The target is a polymerase nucleotidyl transferase domain-containing protein from Thermoprotei.

Target sequence: MLENICRKYRDLKPRLVVLFGSHARGDYTDESDIDILVVSDHVLRDPREAFQQLYDPEEPRVVPIGMNTEVFISKLKRGEPFILEIIEDGKVLCKDPEFHNFILKLYKEVRKNYIRRGRTWIRVNWKNS

Starting minibinder sequence: EPFIEIFLFNPKGSSSKEPQVFKIEGDDVKKWNKVILKILDVIKKSKDPEKLYEEIIKVLDEHDPDKAKEFREKVKELLKQ

Computed backbone of the complex, before any changes:
């Protein structure tokens, strides 16, 4: 099932496809959704429209989140913990290697602002230099 | 201004949901520097996420009971899922 996911989205020429959530963490059940992030230049910027581009009613267990490449980069630069957790816990299914290297560099810089305990993320502005 | 932002994901909920956010801040810089230092110490020493929330609530309750109440309600709502 997972091995075919990148083929499902190939017409969008994704820069990054990441399995996340319970399946990536290993705490899934038979009833758990398969959470997939799809980053692509061709995915629409509005989240509802992006979902419509990716959702396949023939495979309802696969729950996609689509992000236009610029939206994904913007969220990562802002340090949104949703994005950080996907990068930290997720499993890359397919990638543009240069894009992925770029994303990992951004992640490393933004990650420094956080302390993580389980699924709790903490950002502190104390003694800000 | 010192602040702390705590982002709480539902541990068993859909991963597509945005986290709940609780921001701890105040106008009294001296007081809130001390409160944030205590919370950081709790975070650094705690390895049990379930006990972490209780410990943060205790620190908040000592210094701002209204904020402690707000955080407690956020944690309750998150854990109902």
């Amino acid at each position: 099932m997972l091995e075919n996911i990148c083929r499902k989205y190939r017409d969008l020429k994704p820069r990054l496809v990441v399995l996340f959530g319970s399946h990536a963490r290993g705490d899934y059940t038979d009833e758990s959704d398969i959470d997939i992030l799809v980053v692509s230049d061709h995915v629409l910027r509005d989240p509802r429209e992006a979902f419509q581009q990716l959702y396949d009613p023939e495979e309802p267990r696969v729950v996609p989140i689509g992000m236009n490449t610029e939206v994904f980069i913007s969220k990562l630069k802002r340090g949104e913990p949703f994005i950080l957790e996907i990068i930290e816990d997720g499993k890359v299914l397919c990638k543009d290697p240069e894009f992925h290297n770029f994303i990992l560099k951004l992640y490393k810089e933004v990650r420094k602002n956080y302390i993580r305990r389980g699924r709790t993320w903490i950002r502190v502005n104390w003694k800000n230099s | 201004e010192p602040f702390i932002e705590i982002f709480l994901f539902n541990p068993k909920g859909s991963s597509s949901k945005e986290p709940q956010v609780f921001k701890i801040e105040g106008d009294d810089v001296k007081k809130w520097n001390k409160v944030i230092l205590k919370i950081l110490d709790v975070i650094k020493k705690s390895k049990d996420p379930e006990k972490l929330y209780e410990e943060i609530i205790k620190v908040l309750d000592e210094h701002d009971p209204d904020k402690a109440k707000e955080f407690r309600e956020k944690v309750k709502e998150l854990l109902k899922q």

All structures and effects on binding described here are predictions that only experiments could confirm.

In trial 1, S15N scores below the starting design, which remains the baseline. The binder's loop residue Ser15 rests against target Phe20, whereas asparagine lies against target Asp35. The small serine may fit better beside the aromatic ring than the larger amide.

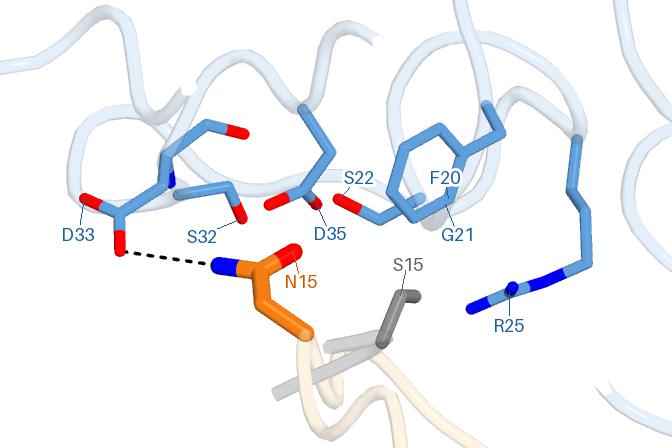
S15N near target Phe20, Ser22 and Asp35, with the old side chain gray, the new one orange and target residues blue. Here and below, any dashes link polar atoms that lie close in one sampled model; the text goes by what most predictions agree on, which may be fewer bonds.

Trial 2 combines I4R, F7M and E18R and comes out far behind in the prediction. In the binder's first strand, Ile4 contacts target Ile122 and Val124, and Phe7 meets target Pro81, Tyr114 and Trp121; the loop residue Glu18 only grazes target Phe82. The variant cannot be placed reliably. A charge facing aliphatic side chains and a missing aromatic ring are both plausible costs, but their effects cannot be separated.

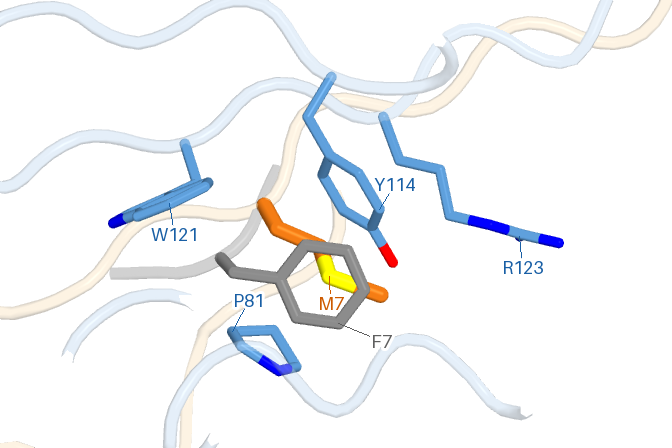
F7M with target Pro81, Tyr114, Trp121 and Arg123.

In trial 3, E1S is predicted to be harmless, but brings no gain and is not kept. Binder Glu1 makes a backbone hydrogen bond to target Asn125, while serine only brushes that residue and its neighbours. This terminal bond appears dispensable.

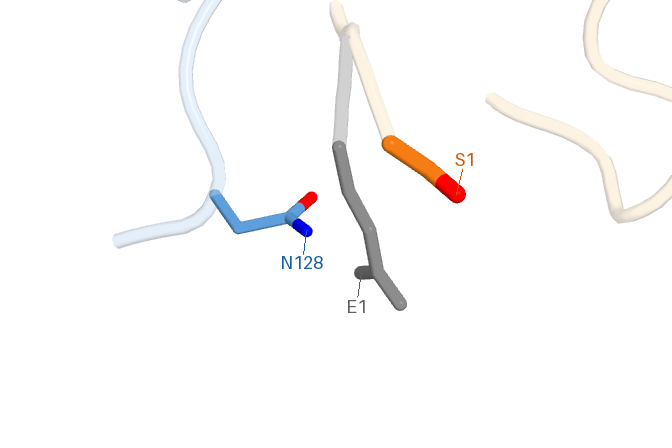
E1S beside target Asn128.

Trial 4, with I6N, F9Y and S15Y, scores far below the baseline and yields no dependable binding mode. Asparagine puts a polar amide in the binder's strand where Ile6 met target Ile122. One tyrosine adds a hydroxyl to the loop's Phe9, which sat among target Pro81, Phe82, Glu85, Arg119 and Trp121; the other adds bulk beside target Phe20. Any of these could disturb the fit.

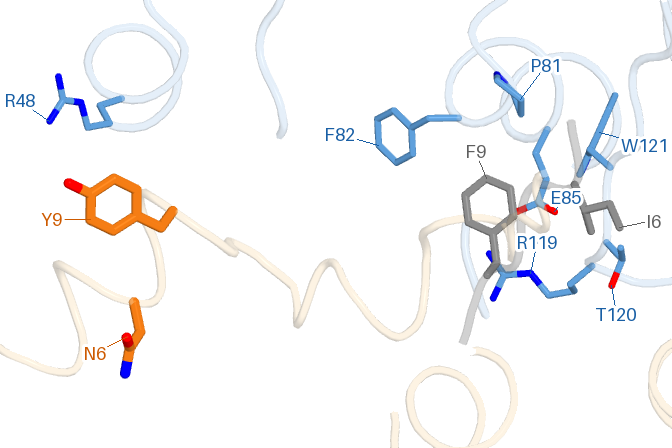
F9Y and I6N laid onto the earlier pose, with target residues including Pro81, Phe82, Glu85 and Trp121.

In trial 5, F7L, F9K and K44L together are predicted to be very harmful. Both binder rings that contact target Pro81 and Trp121 are removed, and the variant's position on the target becomes uncertain. Lys44, in the binder's first helix, had only marginal contact with target Arg117, so the lost rings are the likelier explanation, though no mutation is isolated.

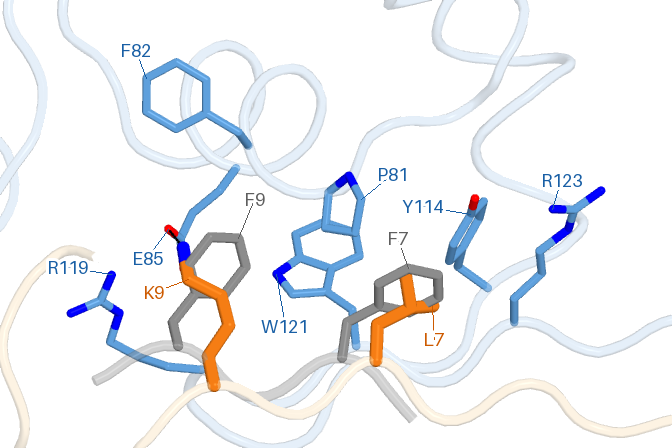
F7L and F9K among target Pro81, Phe82, Tyr114, Arg119 and Trp121.

Trial 6, K17P, scores about level with the baseline and is set aside. Proline in this binder loop gives up lysine's faint contact with target Phe82. The binder also shifts: its Phe3 pairs with the backbone of target Lys127 instead of Asn125, and its Glu5 loses a backbone bond to target Arg123. Gains and losses may offset each other.

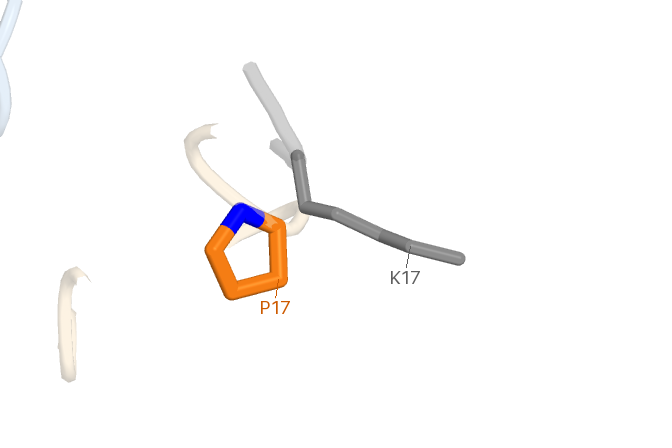
K17P with the old binder laid onto the new pose and no target residue close enough to draw.

In trial 7, D48N comes out ahead in the prediction and becomes the baseline. The mutation removes a negative charge from a binder loop, but neither side chain touches the target consistently. Neighbouring Pro49 gains contact with target Arg117, while binder Ile6 and Tyr53 lose theirs with target Ile122 and Thr120, respectively. These changes do not clearly explain the gain.

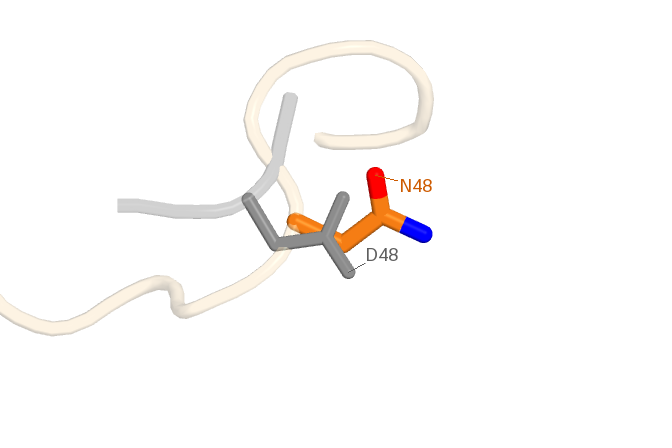
D48N, with no target residue near enough to be shown.

Trial 8 repeats K17P on the new baseline, where it is predicted to be harmful. Proline now lies against target Phe82, which lysine only skimmed. Binder Ile6 and Tyr53 recover target contacts, but Pro49 leaves target Arg117, largely reversing the previous rearrangement. A closer local contact evidently need not benefit the whole design.

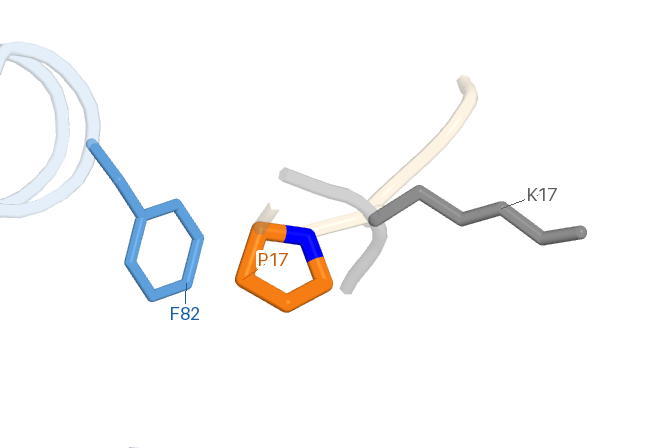
K17P next to target Phe82.

In trial 9, F9G scores below the baseline. Glycine loses the ring's contacts with target Pro81, Phe82, Glu85 and Trp121, and only brushes Arg119 and Thr120. The backbone bonds from binder positions 9 and 10 to target Arg119 also disappear, although binder Gly13 forms one. The ring probably both covers nonpolar surface and positions the loop.

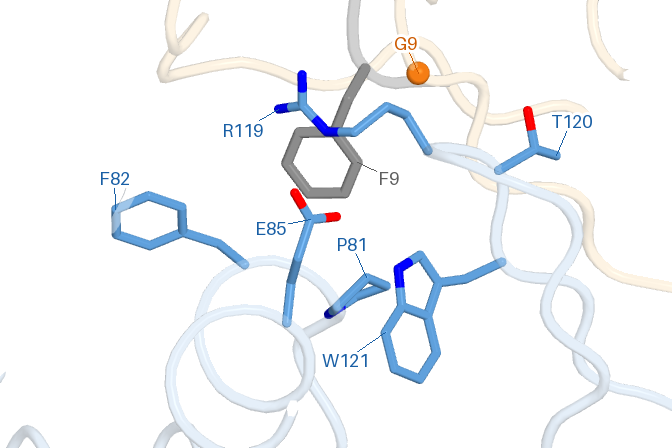
F9G with target Pro81, Phe82, Glu85, Arg119, Thr120 and Trp121.

Trial 10 combines I4M, S14P and Y53W, a set that is predicted to be helpful and is carried forward. Binder Met4 preserves the hydrophobic contacts with target Ile122 and Val124. Trp53, in the binder's second helix, hydrogen-bonds to target Thr120, which tyrosine had ceased to contact. Pro14, like serine, has no lasting target contact but may stiffen the binder's loop. No single mutation can take the credit.

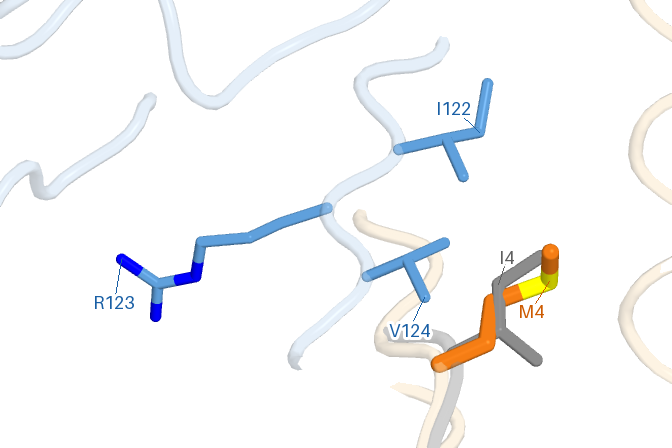
I4M alongside target Ile122, Arg123 and Val124.

In trial 11, E18M is predicted to be neutral and is not retained. Methionine keeps the binder loop's contact with target Phe82 and removes a negative charge close to target Glu80. The lack of benefit suggests that this repulsion costs little.

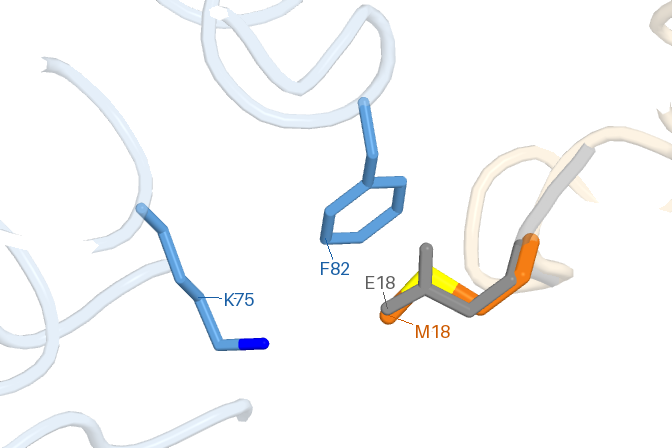
E18M near target Lys75 and Phe82.

Trial 12, M4Q, falls far behind in the prediction, with no trustworthy placement of the binder. Glutamine is similar to methionine in size, but would present a polar amide to target Ile122 and Val124, whose side chains offer no hydrogen-bond partners. As a single mutation, it points strongly to a need for hydrophobicity at binder position 4.

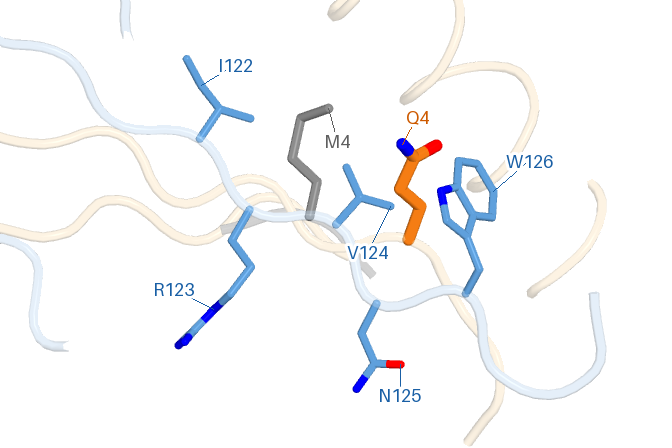
M4Q laid onto the earlier pose, with target Ile122 through Trp126.

In trial 13, K44E scores above the baseline and is adopted. This binder helix position has only slight contact with target Arg117 before and after, but reversing its charge plausibly turns repulsion into attraction at a distance. Elsewhere, binder Glu1 gains hydrogen bonds to target Asn125 and Lys127, while binder Pro2 and Phe3 lose some packing, so the benefit may be partly indirect.

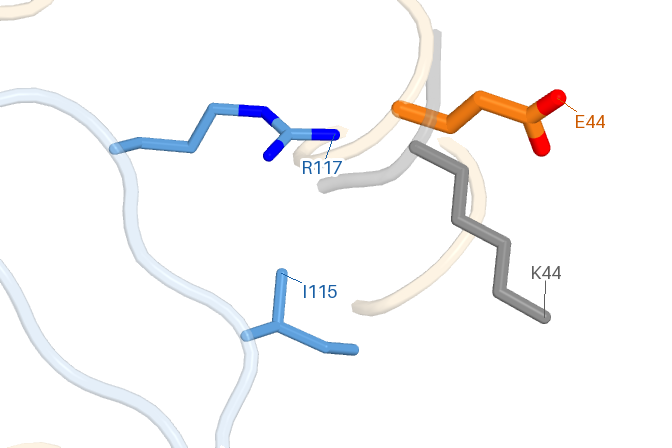
K44E with target Ile115 and Arg117.

Trial 14 returns to K17P, which comes out roughly even in the prediction and is left out. Proline again settles against target Phe82. Binder Ser15 gains a hydrogen bond to target Asp35, while binder Phe9 and Ser16 lose contact with target Glu85 and Ile65, respectively. The loop seems to trade contacts without net benefit.

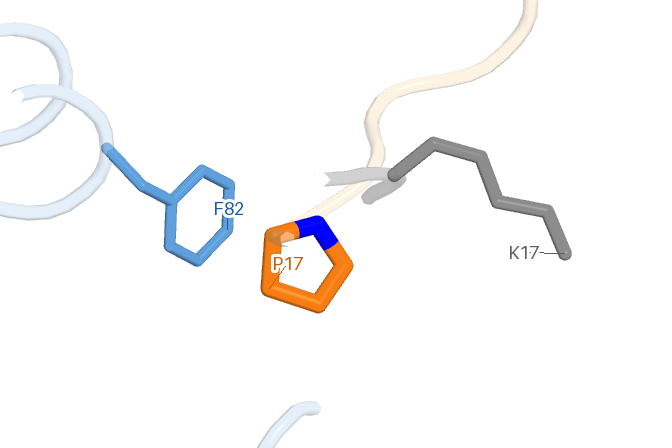
K17P and target Phe82.

In trial 15, N33R is predicted to be harmless, and the baseline stands. Arginine in the binder's first helix keeps asparagine's contact with target Trp126 but loses its hydrogen bond to the backbone of target Lys127. That bond appears to contribute little.

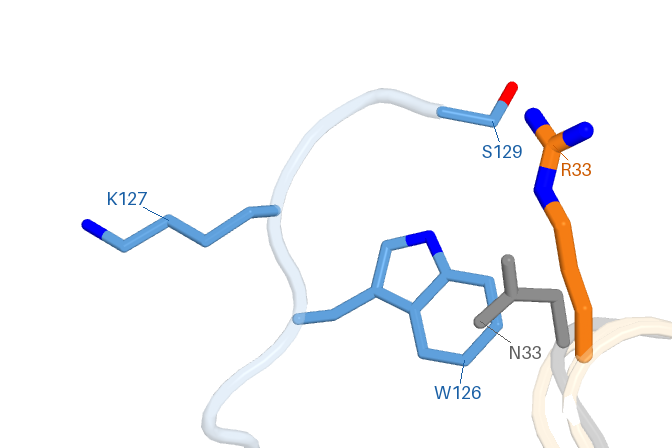
N33R near target Trp126, Lys127 and Ser129.

Trial 16, F9V, scores far below the baseline. Valine retains contact with target Arg119 but no longer reaches Pro81, Phe82, Glu85 or Trp121, and binder positions 9 and 10 lose their backbone bonds to Arg119. Together with the glycine result, this suggests that the site needs the reach of a ring and that hydrophobicity alone is insufficient.

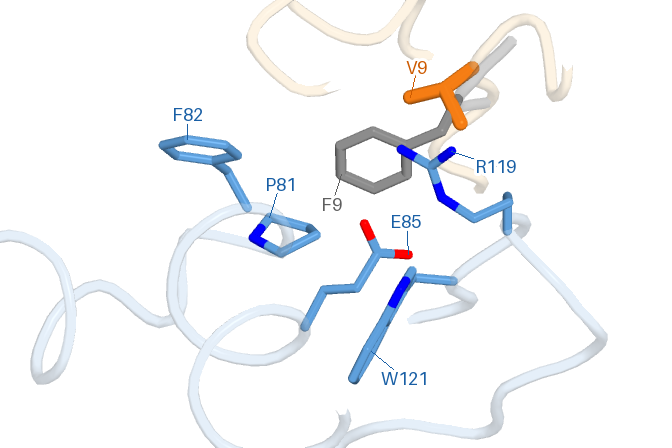
F9V among target Pro81, Phe82, Glu85, Arg119 and Trp121.

In trial 17, E1S, S16T and I43A together leave the prediction about unchanged and are not kept. Binder Ser1 loses contact with target Asn125 but keeps a backbone bond to Lys127. In the binder's loop, Thr16 adds target Phe20 to the existing Ile65 contact. In its first helix, Ala43 keeps the backbone bond to target Arg117 but gives up isoleucine's packing against Arg117 and Ile122. These effects may be small or may cancel.

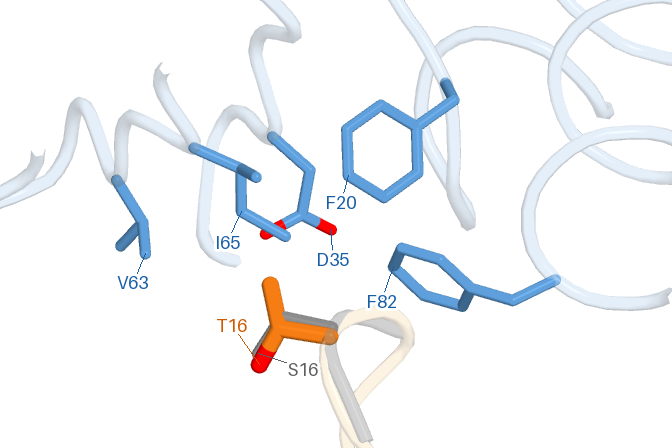
S16T with target residues including Phe20, Ile65 and Phe82.

Trial 18 combines M4Y, F7V and L37I and is predicted to be strongly harmful. The binder shifts along the target: its Tyr4 meets target Trp126 instead of Ile122, and its Val7 pairs with the backbone of target Arg123 instead of Trp121, losing the former ring's contacts. Ile37, in the binder's first helix, lacks leucine's contact with target Trp126. The strand appears to slip out of register, though the responsible mutation cannot be identified.

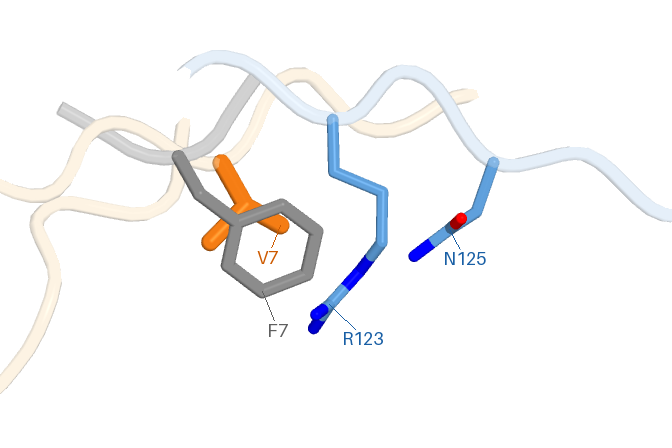
F7V with the old binder laid onto the new pose, beside target Arg123 and Asn125.

The best design overall is that of trial 13, carrying I4M, S14P, K44E, D48N and Y53W. It scores far above the starting design, and its interface is predicted with confidence.

Final sequence: EPFMEIFLFNPKGPSSKEPQVFKIEGDDVKKWNKVILKILDVIEKSKNPEKLWEEIIKVLDEHDPDKAKEFREKVKELLKQ

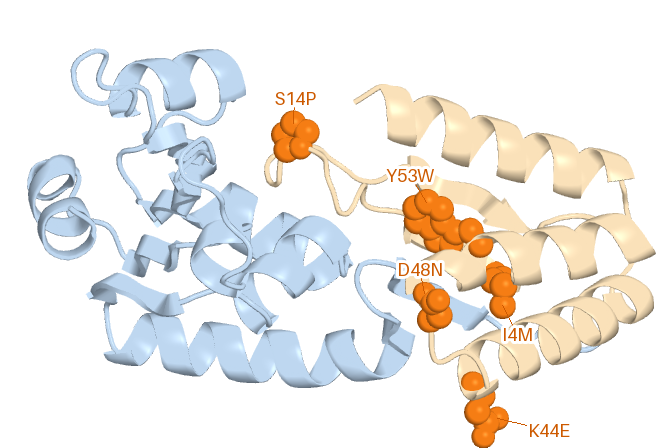
The whole final complex, with the target pale blue, the binder pale orange and side chains that differ from the start as orange spheres.

The predictions favor a binder that pairs a strand with the target segment from Arg119 to Asn125, using the backbones of binder Phe3, Glu5, Phe7 and Phe9, with Glu5 also forming a salt bridge to target Arg123. The clearest side-chain preferences are phenylalanine at binder position 9, reaching target Pro81, Phe82 and Trp121, and a hydrophobic methionine or isoleucine at position 4, against target Ile122. Phe7 also seems worth preserving, although it is replaced only in combination with other mutations.

Around this core, the favored binder lays hydrophobic helix residues against target Val124 and Trp126, places Glu44 near target Arg117, and keeps a small Ser15 beside target Phe20. Binder positions 1, 18 and 33 tolerate the single substitutions tried. The predictions argue against shrinking residue 9, making residue 4 polar or adding proline at position 17, which helps in none of the backgrounds tested.